How does a protein grip a surface where greasy side chains lie among charged ones? Covering the former pays, but burying the latter without a partner costs. The site on this bacterial HicB family antitoxin, from a type II toxin-antitoxin system, poses that problem across a helix and neighbouring strand. The binder is a nanobody, numbered sequentially along its chain. All structures and binding changes here come from computer prediction rather than laboratory measurement.

Target: MKNSSSSKYEIIIYWDNQDNIFVAEVPDLPGCSAHGKTQVAAVQNVNDAVELWLETAHKFGDEIPQPRRHQLAA

Starting binder: QVQLQESGGGLVQAGGSLRLSCAASGSTSSIIAIGWYRQAPGKQRELLASITRGGGAIYADSVKDRFTISRDNAKNTVYLQINSLKPEDTAVYYCNSLTRTPSGGTEDYWGQGTQVTVSS

The two are predicted to dock like this:
């Protein structure tokens, strides 16, 4: 748990064959993404993007989405 | 102090593309994120995209499929690739720096803007 105190939003990580890089996206925060040469770097970079997204939403008075609860497939 | 210089604007046909550049100078180590905004006449300035030093990015829903933000840290330059341009994309495009102040707060710095005009 050494670095997970900053975000409760789900992160999806995938490999981008076109750019040969890992991509991290945050489904509950539209337009929030990052990349990295490793999965760890992509997560670290997307955490920075989450902070920026939330700060920007606050600045403009936008509603901040609640983190979704993970739902397993039935 | 941070100075921002935009370039790459101009007149383009609908369906075309432009690449905007924002070169940052001055106290660039204090920059948290560099972003792009636009303002059409009579409209409020709107965020398009912003990118952190590490490459984390945010996009407005309205443009996420057509616009891509990127950065070259060696040149302290942020790019906005704008594709599939429409007449409604006509606006002045501004670069913005979100910058940490010595007091611990944040401050915005703005470029002068570059005009993008999309003809139908």
């Amino acid at each position: 748990m050494k670095n997970s105190s900053s975000s409760k939003y789900e992160i999806i990580i995938y490999w981008d064959n076109q750019d040969n890089i890992f991509v991290a996206e945050v489904p509950d925060l539209p337009g929030c993404s990052a990349h990295g040469k490793t999965q760890v770097a992509a997560v670290q970079n997307v955490n920075d993007a989450v902070e920026l997204w939330l700060e920007t939403a606050h600045k403009f008075g936008d509603e901040i989405p609640q983190p979704r609860r993970h739902q397993l497939a039935a | 102090q941070v100075q921002l210089q935009e370039s790459g604007g101009g007149l383009v046909q609908a369906g075309g593309s432009l690449r905007l550049s924002c070169a940052a100078s001055g106290s660039t180590s204090s920059i948290i994120a560099i972003g792009w905004y636009r303002q059409a006449p009579g409209k409020q300035r709107e965020l398009l995209a912003s990118i952190t030093r590490g490459g984390g990015a945010i996009y407005a829903d309205s443009v996420k499929d057509r616009f891509t933000i990127s950065r070259d840290n060696a040149k302290n330059t942020v790019y906005l690739q704008i594709n599939s341009l429409k007449p409604e994309d006509t606006a002045v495009y501004y670069c913005n720096s979100l910058t940490r102040t010595p007091s611990g707060g944040t401050e915005d710095y703005w470029g002068q803007g570059t005009q993008v005009t999309v003809s139908s």

The binder's CDR2 loop begins alongside the target's strand and against its helix, while binder Ala33 touches target Leu52 and framework Tyr37 meets target Phe60. Each variant mutates the working design, the best binder so far.

## Position 108

In which direction does Asp108Tyr push predicted binding? Sharply downward. Asp108, in CDR3, forms a salt bridge with target Lys59. Neutral tyrosine cannot replace that charge pairing, which may be why the variant has no reliable docking position.

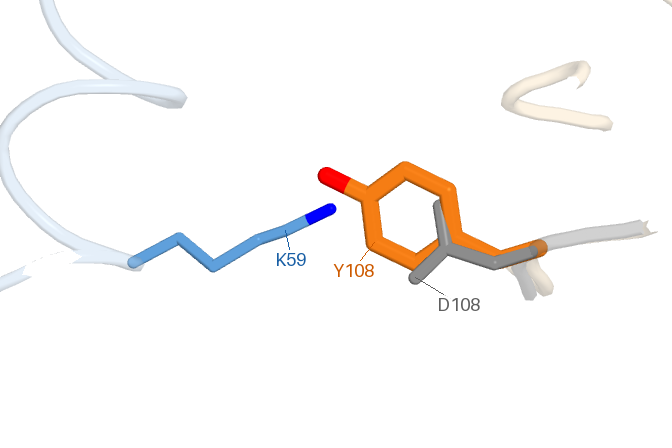
Asp108Tyr overlaid on the earlier pose near target Lys59, with the old side chain gray, the new one orange and target residues blue. Only one of the repeated predictions is pictured each time, with dashes for its possible hydrogen bonds; the text counts only contacts that most of the models share.

## Positions 52 and 57

Would Thr52Asn/Ala57Leu bind less well than the working design? Yes, far less well, by prediction. In CDR2, Thr52 rests against target Asp48 and Leu52, and Ala57 makes a backbone hydrogen bond with target Ser33. The variant's placement is uncertain, and either mutation could be responsible.

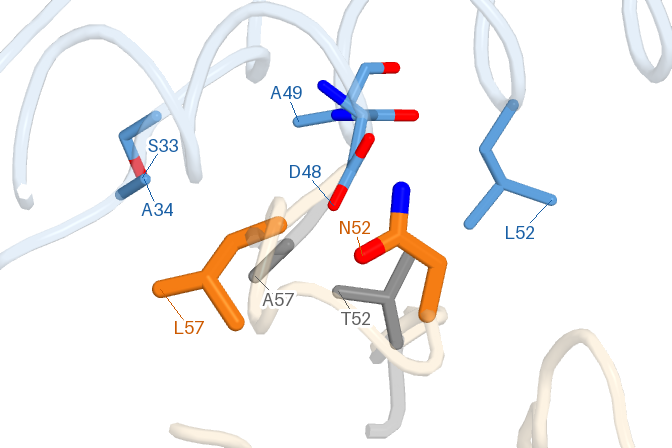
Thr52Asn/Ala57Leu overlaid on the earlier pose near target Ser33, Asp48 and Leu52.

## Position 57

Would Ala57Val leave the binder binding any differently? Yes, it is predicted to bind more strongly. Valine keeps the backbone bond to target Ser33 and also packs against that residue. Its branched side chain favors extended backbones, which plausibly suits pairing with a strand. Val57 joins the working design.

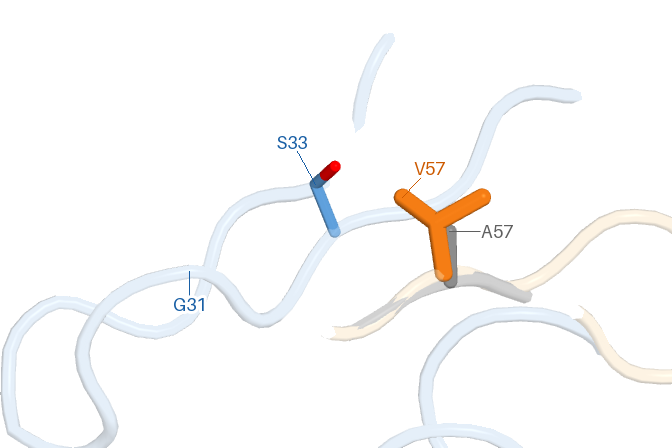
Ala57Val beside target Gly31 and Ser33.

## Position 50

With Ser50Val, would the complex be more or less stable? Much less stable, as modelled. Ser50, in CDR2, only grazes target Leu52. Valine might seem a natural partner for leucine, yet no dependable arrangement emerges, and the contacts do not explain why.

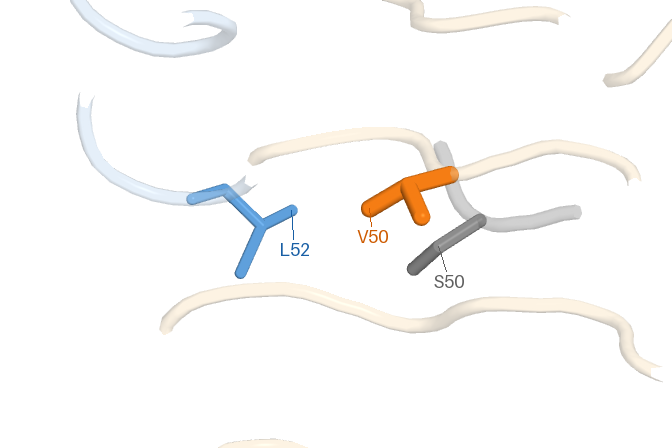
Ser50Val beside target Leu52.

## Position 108 again

What happens to affinity with Asp108Leu? Predicted affinity falls steeply, and the binder's position becomes uncertain. Leucine and tyrosine differ in shape, but both remove the charge facing target Lys59, suggesting that the salt bridge is what matters.

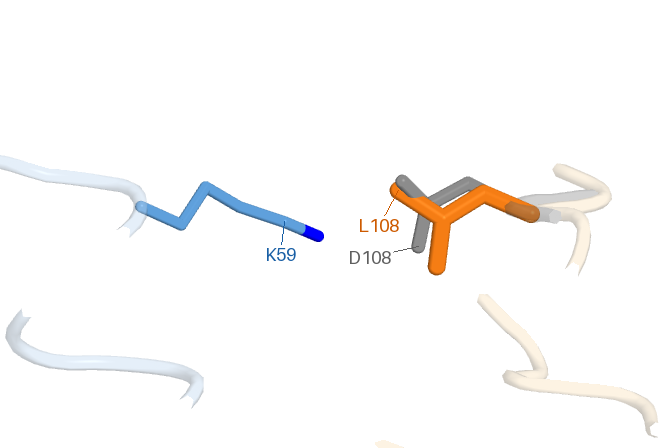
Asp108Leu overlaid on the earlier pose near target Lys59.

## Position 98

Does Leu98Phe bind more tightly than the working design? No, it is expected to bind less tightly. Leu98, in CDR3, brushes target Leu52 and Glu55. With phenylalanine the docking is doubtful, perhaps because a rigid ring needs more room.

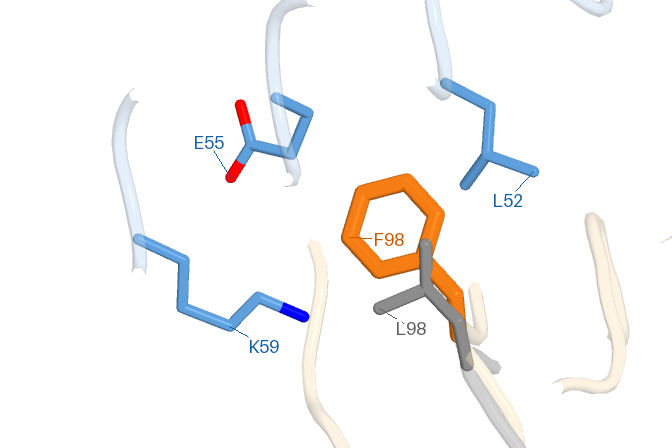
Leu98Phe near target Leu52, Glu55 and Lys59.

## Position 102

Which way does Pro102Ser move binding? Neither way, to judge by the prediction. Neither residue makes lasting contact with the target from this CDR3 position, and binder Leu47 loses its packing on target Thr56 without evident cost. Pro102 stays.

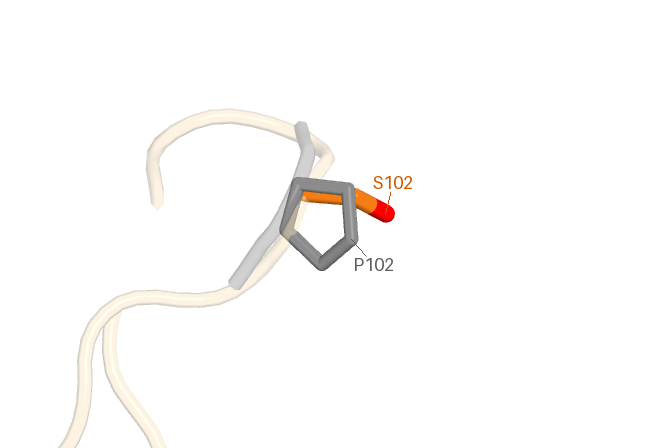
Pro102Ser, with no target residue close enough to draw.

## Positions 55 and 59

Would Gly55Ala/Tyr59Leu bind less well? Yes, predicted binding weakens. In CDR2, Gly55 skims target Ala34 and His35, whereas alanine packs against His35. Leu59 keeps tyrosine's backbone bond to target Gly31, but binder Val57 stops packing on target Ser33. The loop may sit less snugly, though neither mutation can be singled out.

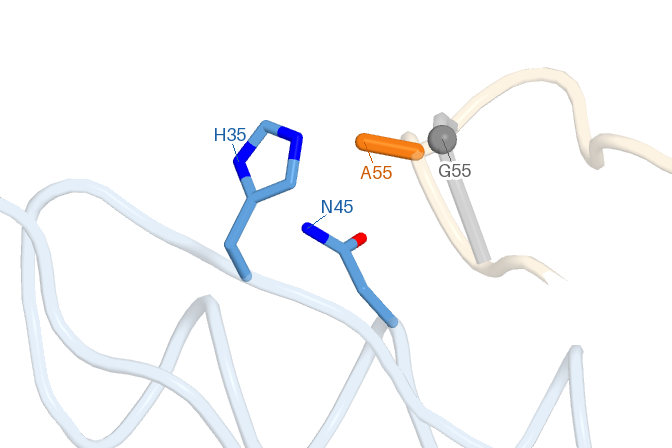
Gly55Ala near target His35 and Asn45.

## Positions 52 and 54

Would Thr52Ala/Gly54Ile make any difference? Yes, computed binding is far weaker, with no trustworthy placement. Alanine trims the side chain that meets target Asp48 and Leu52, while isoleucine adds bulk where Gly54's backbone hydrogen-bonds to target Asn45. Lost packing, crowding or both could be at work.

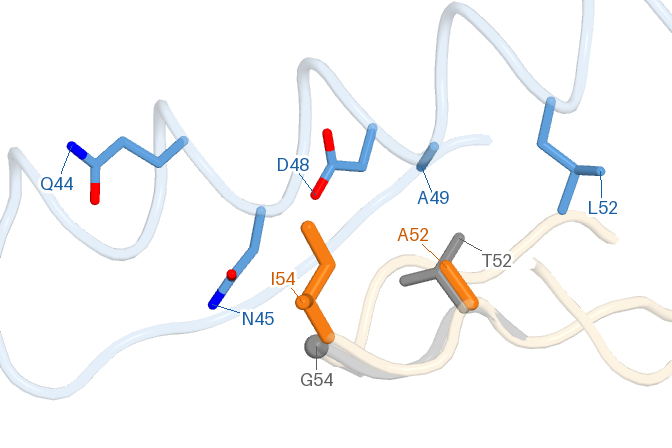
Thr52Ala/Gly54Ile overlaid on the earlier pose near target Asn45, Asp48 and Leu52.

## Position 58

Would Ile58Thr make the complex more or less stable? Far less stable, the prediction says. Ile58, in CDR2, nestles among target Cys32, Ala49, Leu52 and Trp53. Threonine is also branched, but smaller and polar, so it probably fills this greasy hollow poorly. The variant finds no convincing position.

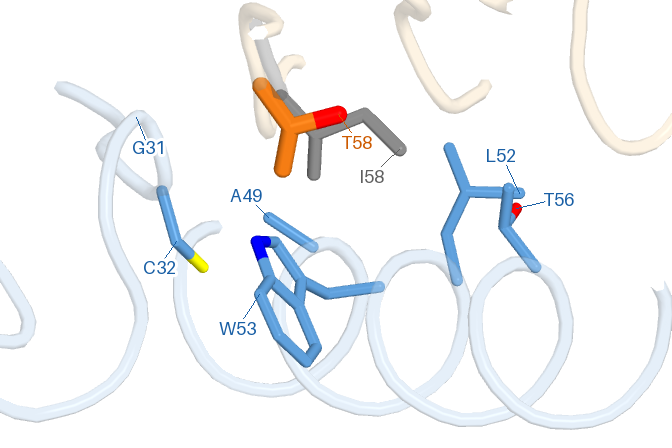
Ile58Thr overlaid on the earlier pose near target Cys32, Ala49, Leu52 and Trp53.

## Position 32

How does affinity respond to Ile32Phe? Predicted affinity rises greatly. Ile32, in CDR1, has no persistent target contact, but phenylalanine reaches target Asp48, Glu51 and Leu52, probably covering the leucine and the carbon stems of the acids. Binder Ser50 now packs on Leu52 too, and binder Arg100 forms salt bridges with target Glu51 and Glu55. Phe32 is carried forward.

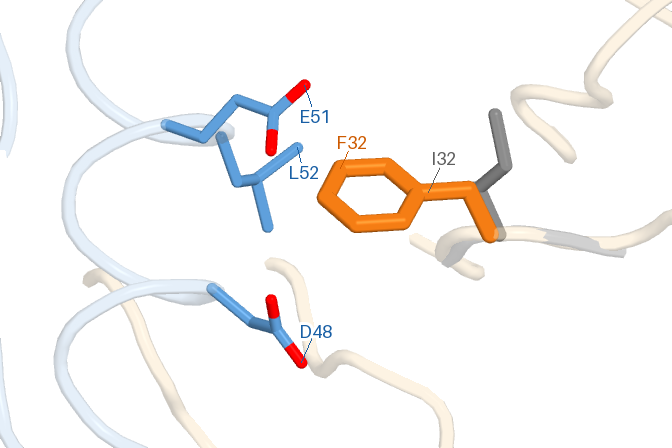
Ile32Phe beside target Asp48, Glu51 and Leu52.

## Position 96

Does Asn96Arg bind more tightly? No, less tightly, as computed. Asn96, in CDR3, makes no regular target contact. Arginine pairs with target Glu55 but also approaches the positive target Lys59. Binder Leu98 and Trp110 gain packing on target Glu55 and Phe60, respectively, while binder Ile58 leaves target Thr56 and binder Arg100 leaves Glu55. The new salt bridge thus seems merely to replace another, with repulsion added.

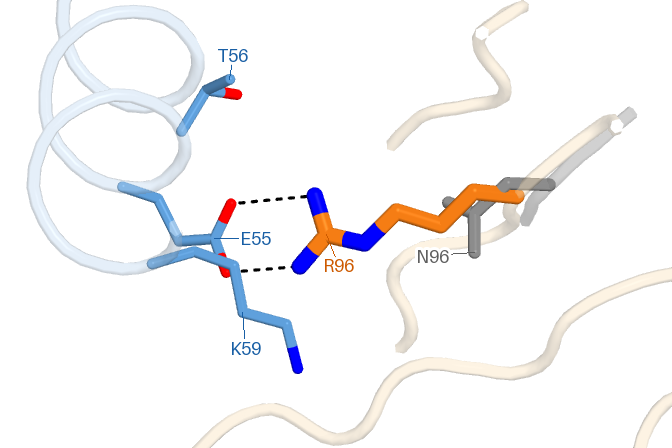
Asn96Arg near target Glu55, Thr56 and Lys59.

## Position 98 again

Where does Leu98Val take binding? Predicted binding stays about level. Leucine's light touch on target Leu52 and Glu55 gives way to valine's on target Lys59. Binder Ser50, Ile58 and Arg100 lose their respective contacts with target Leu52, Thr56 and Glu55, apparently harmlessly. This position seems to accept shrinking more readily than enlargement. Leu98 stays.

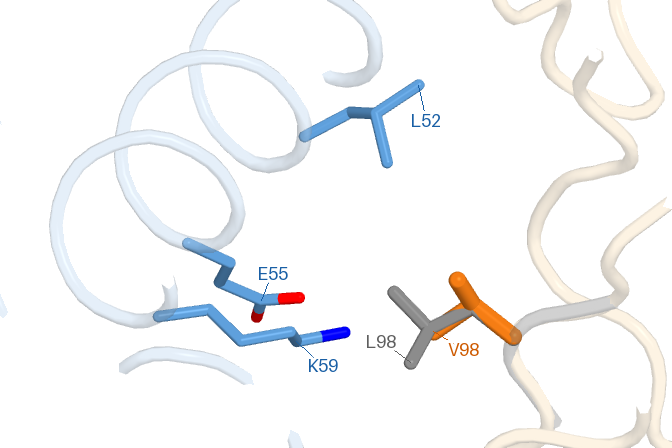
Leu98Val near target Leu52, Glu55 and Lys59.

## Positions 55 and 56

Would Gly55Pro/Gly56Asn bind less well? Yes, it is expected to bind far less well, and its placement is unclear. In CDR2, Gly55 lightly touches target Ala34 and His35, and Gly56 target Ser33, Ala34, Asn45 and Ala49. Glycine permits close approaches and unusual backbone angles, and either replacement might sacrifice these.

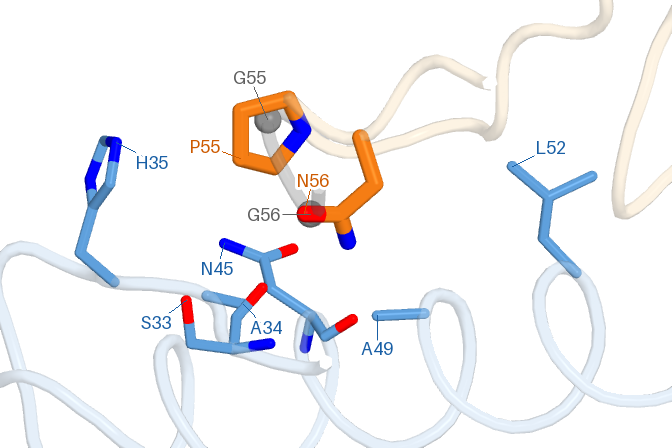
Gly55Pro/Gly56Asn near target Ser33, Ala34, His35 and Asn45.

## Positions 56 and 58

Would Gly56Arg/Ile58Phe alter binding? Yes, predicted binding becomes much weaker, with no settled docking. Arginine enters glycine's narrow spot between the target's strand and helix, while phenylalanine replaces the isoleucine touching target Cys32, Leu52, Trp53 and Thr56. Crowding is plausible at either position.

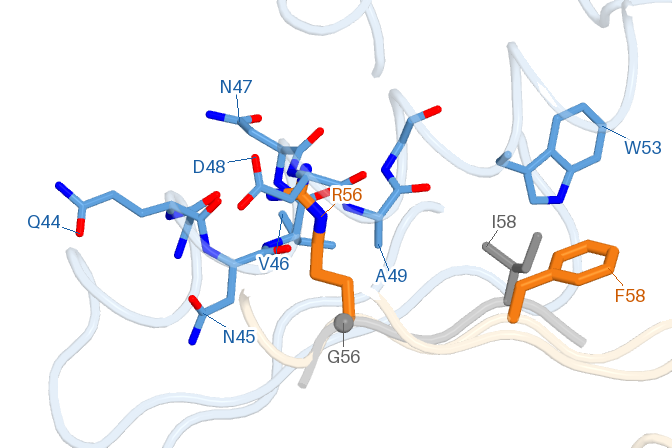
Gly56Arg/Ile58Phe overlaid on the earlier pose near target Asn45, Ala49 and Trp53.

## Positions 99 and 106

With Thr99Asn/Thr106Phe, is the complex more or less stable? More stable, as modelled. In CDR3, position 99 has no lasting target contact before or after. Thr106 only brushes target Glu55, whereas phenylalanine lies against target Glu51 and Glu55, although binder Arg100 loses its bridge to the latter. The ring is the likelier contributor, but it is not tested alone. Both mutations enter the working design.

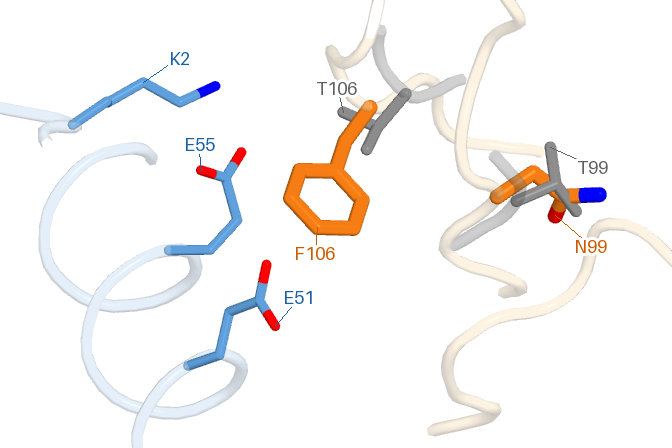
Thr99Asn/Thr106Phe near target Glu51 and Glu55.

## Positions 50 and 54

What does Ser50Tyr/Gly54Asn do to affinity? Predicted affinity falls. Tyr50 extends serine's contact with target Leu52 to target Thr56. Asn54 packs on target Asn45 and hydrogen-bonds to target Asp48, but glycine's backbone bond to Asn45 disappears. Binder Leu47 and Ile58 gain packing on target Thr56 and Ala49, respectively, while binder Thr52 leaves Leu52. The additions apparently fail to repay the losses, and neither mutation is isolated.

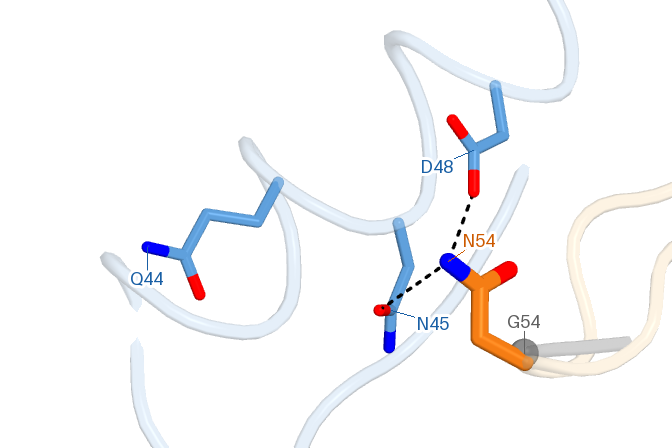
Gly54Asn near target Gln44, Asn45 and Asp48.

## What this target wants

The best design carries Ile32Phe/Ala57Val/Thr99Asn/Thr106Phe. It docks convincingly and is predicted to bind far better than the starting binder.

Final binder: QVQLQESGGGLVQAGGSLRLSCAASGSTSSIFAIGWYRQAPGKQRELLASITRGGGVIYADSVKDRFTISRDNAKNTVYLQINSLKPEDTAVYYCNSLNRTPSGGFEDYWGQGTQVTVSS

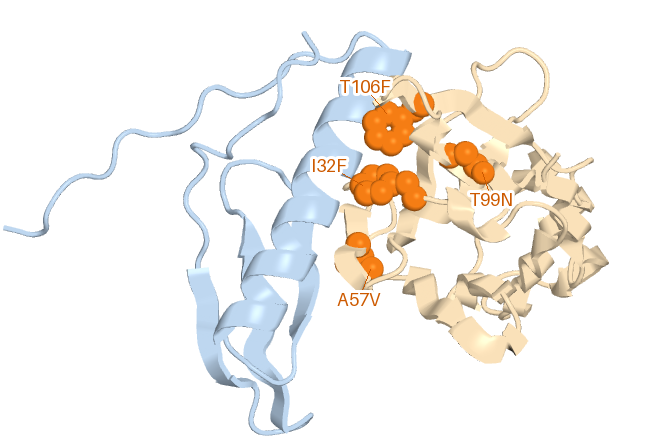
The final complex, with the target pale blue, the binder pale orange and side chains changed from the start as orange spheres.

The predictions favor nonpolar cover for the target's helix: binder Ile58 against target Leu52 and Trp53, an aromatic ring at binder position 32 and probably 106, and framework Tyr37 on target Phe60. Small binder residues Ala33, Ser50 and Thr52 complete the packing around Leu52.

They also favor backbone bonds from binder Val57 and Tyr59 to target Ser33 and Gly31, and from binder Gly54 to target Asn45. Binder Asp108 supplies an acid for target Lys59, and binder Arg100 a base for target Glu51.

In the binder, they argue against removing the charge at 108, or placing threonine at 58, valine at 50, phenylalanine at 98 or arginine at 96, near the target's lysine. The glycines at 54 to 56 also look best left alone, although each is changed only alongside another mutation.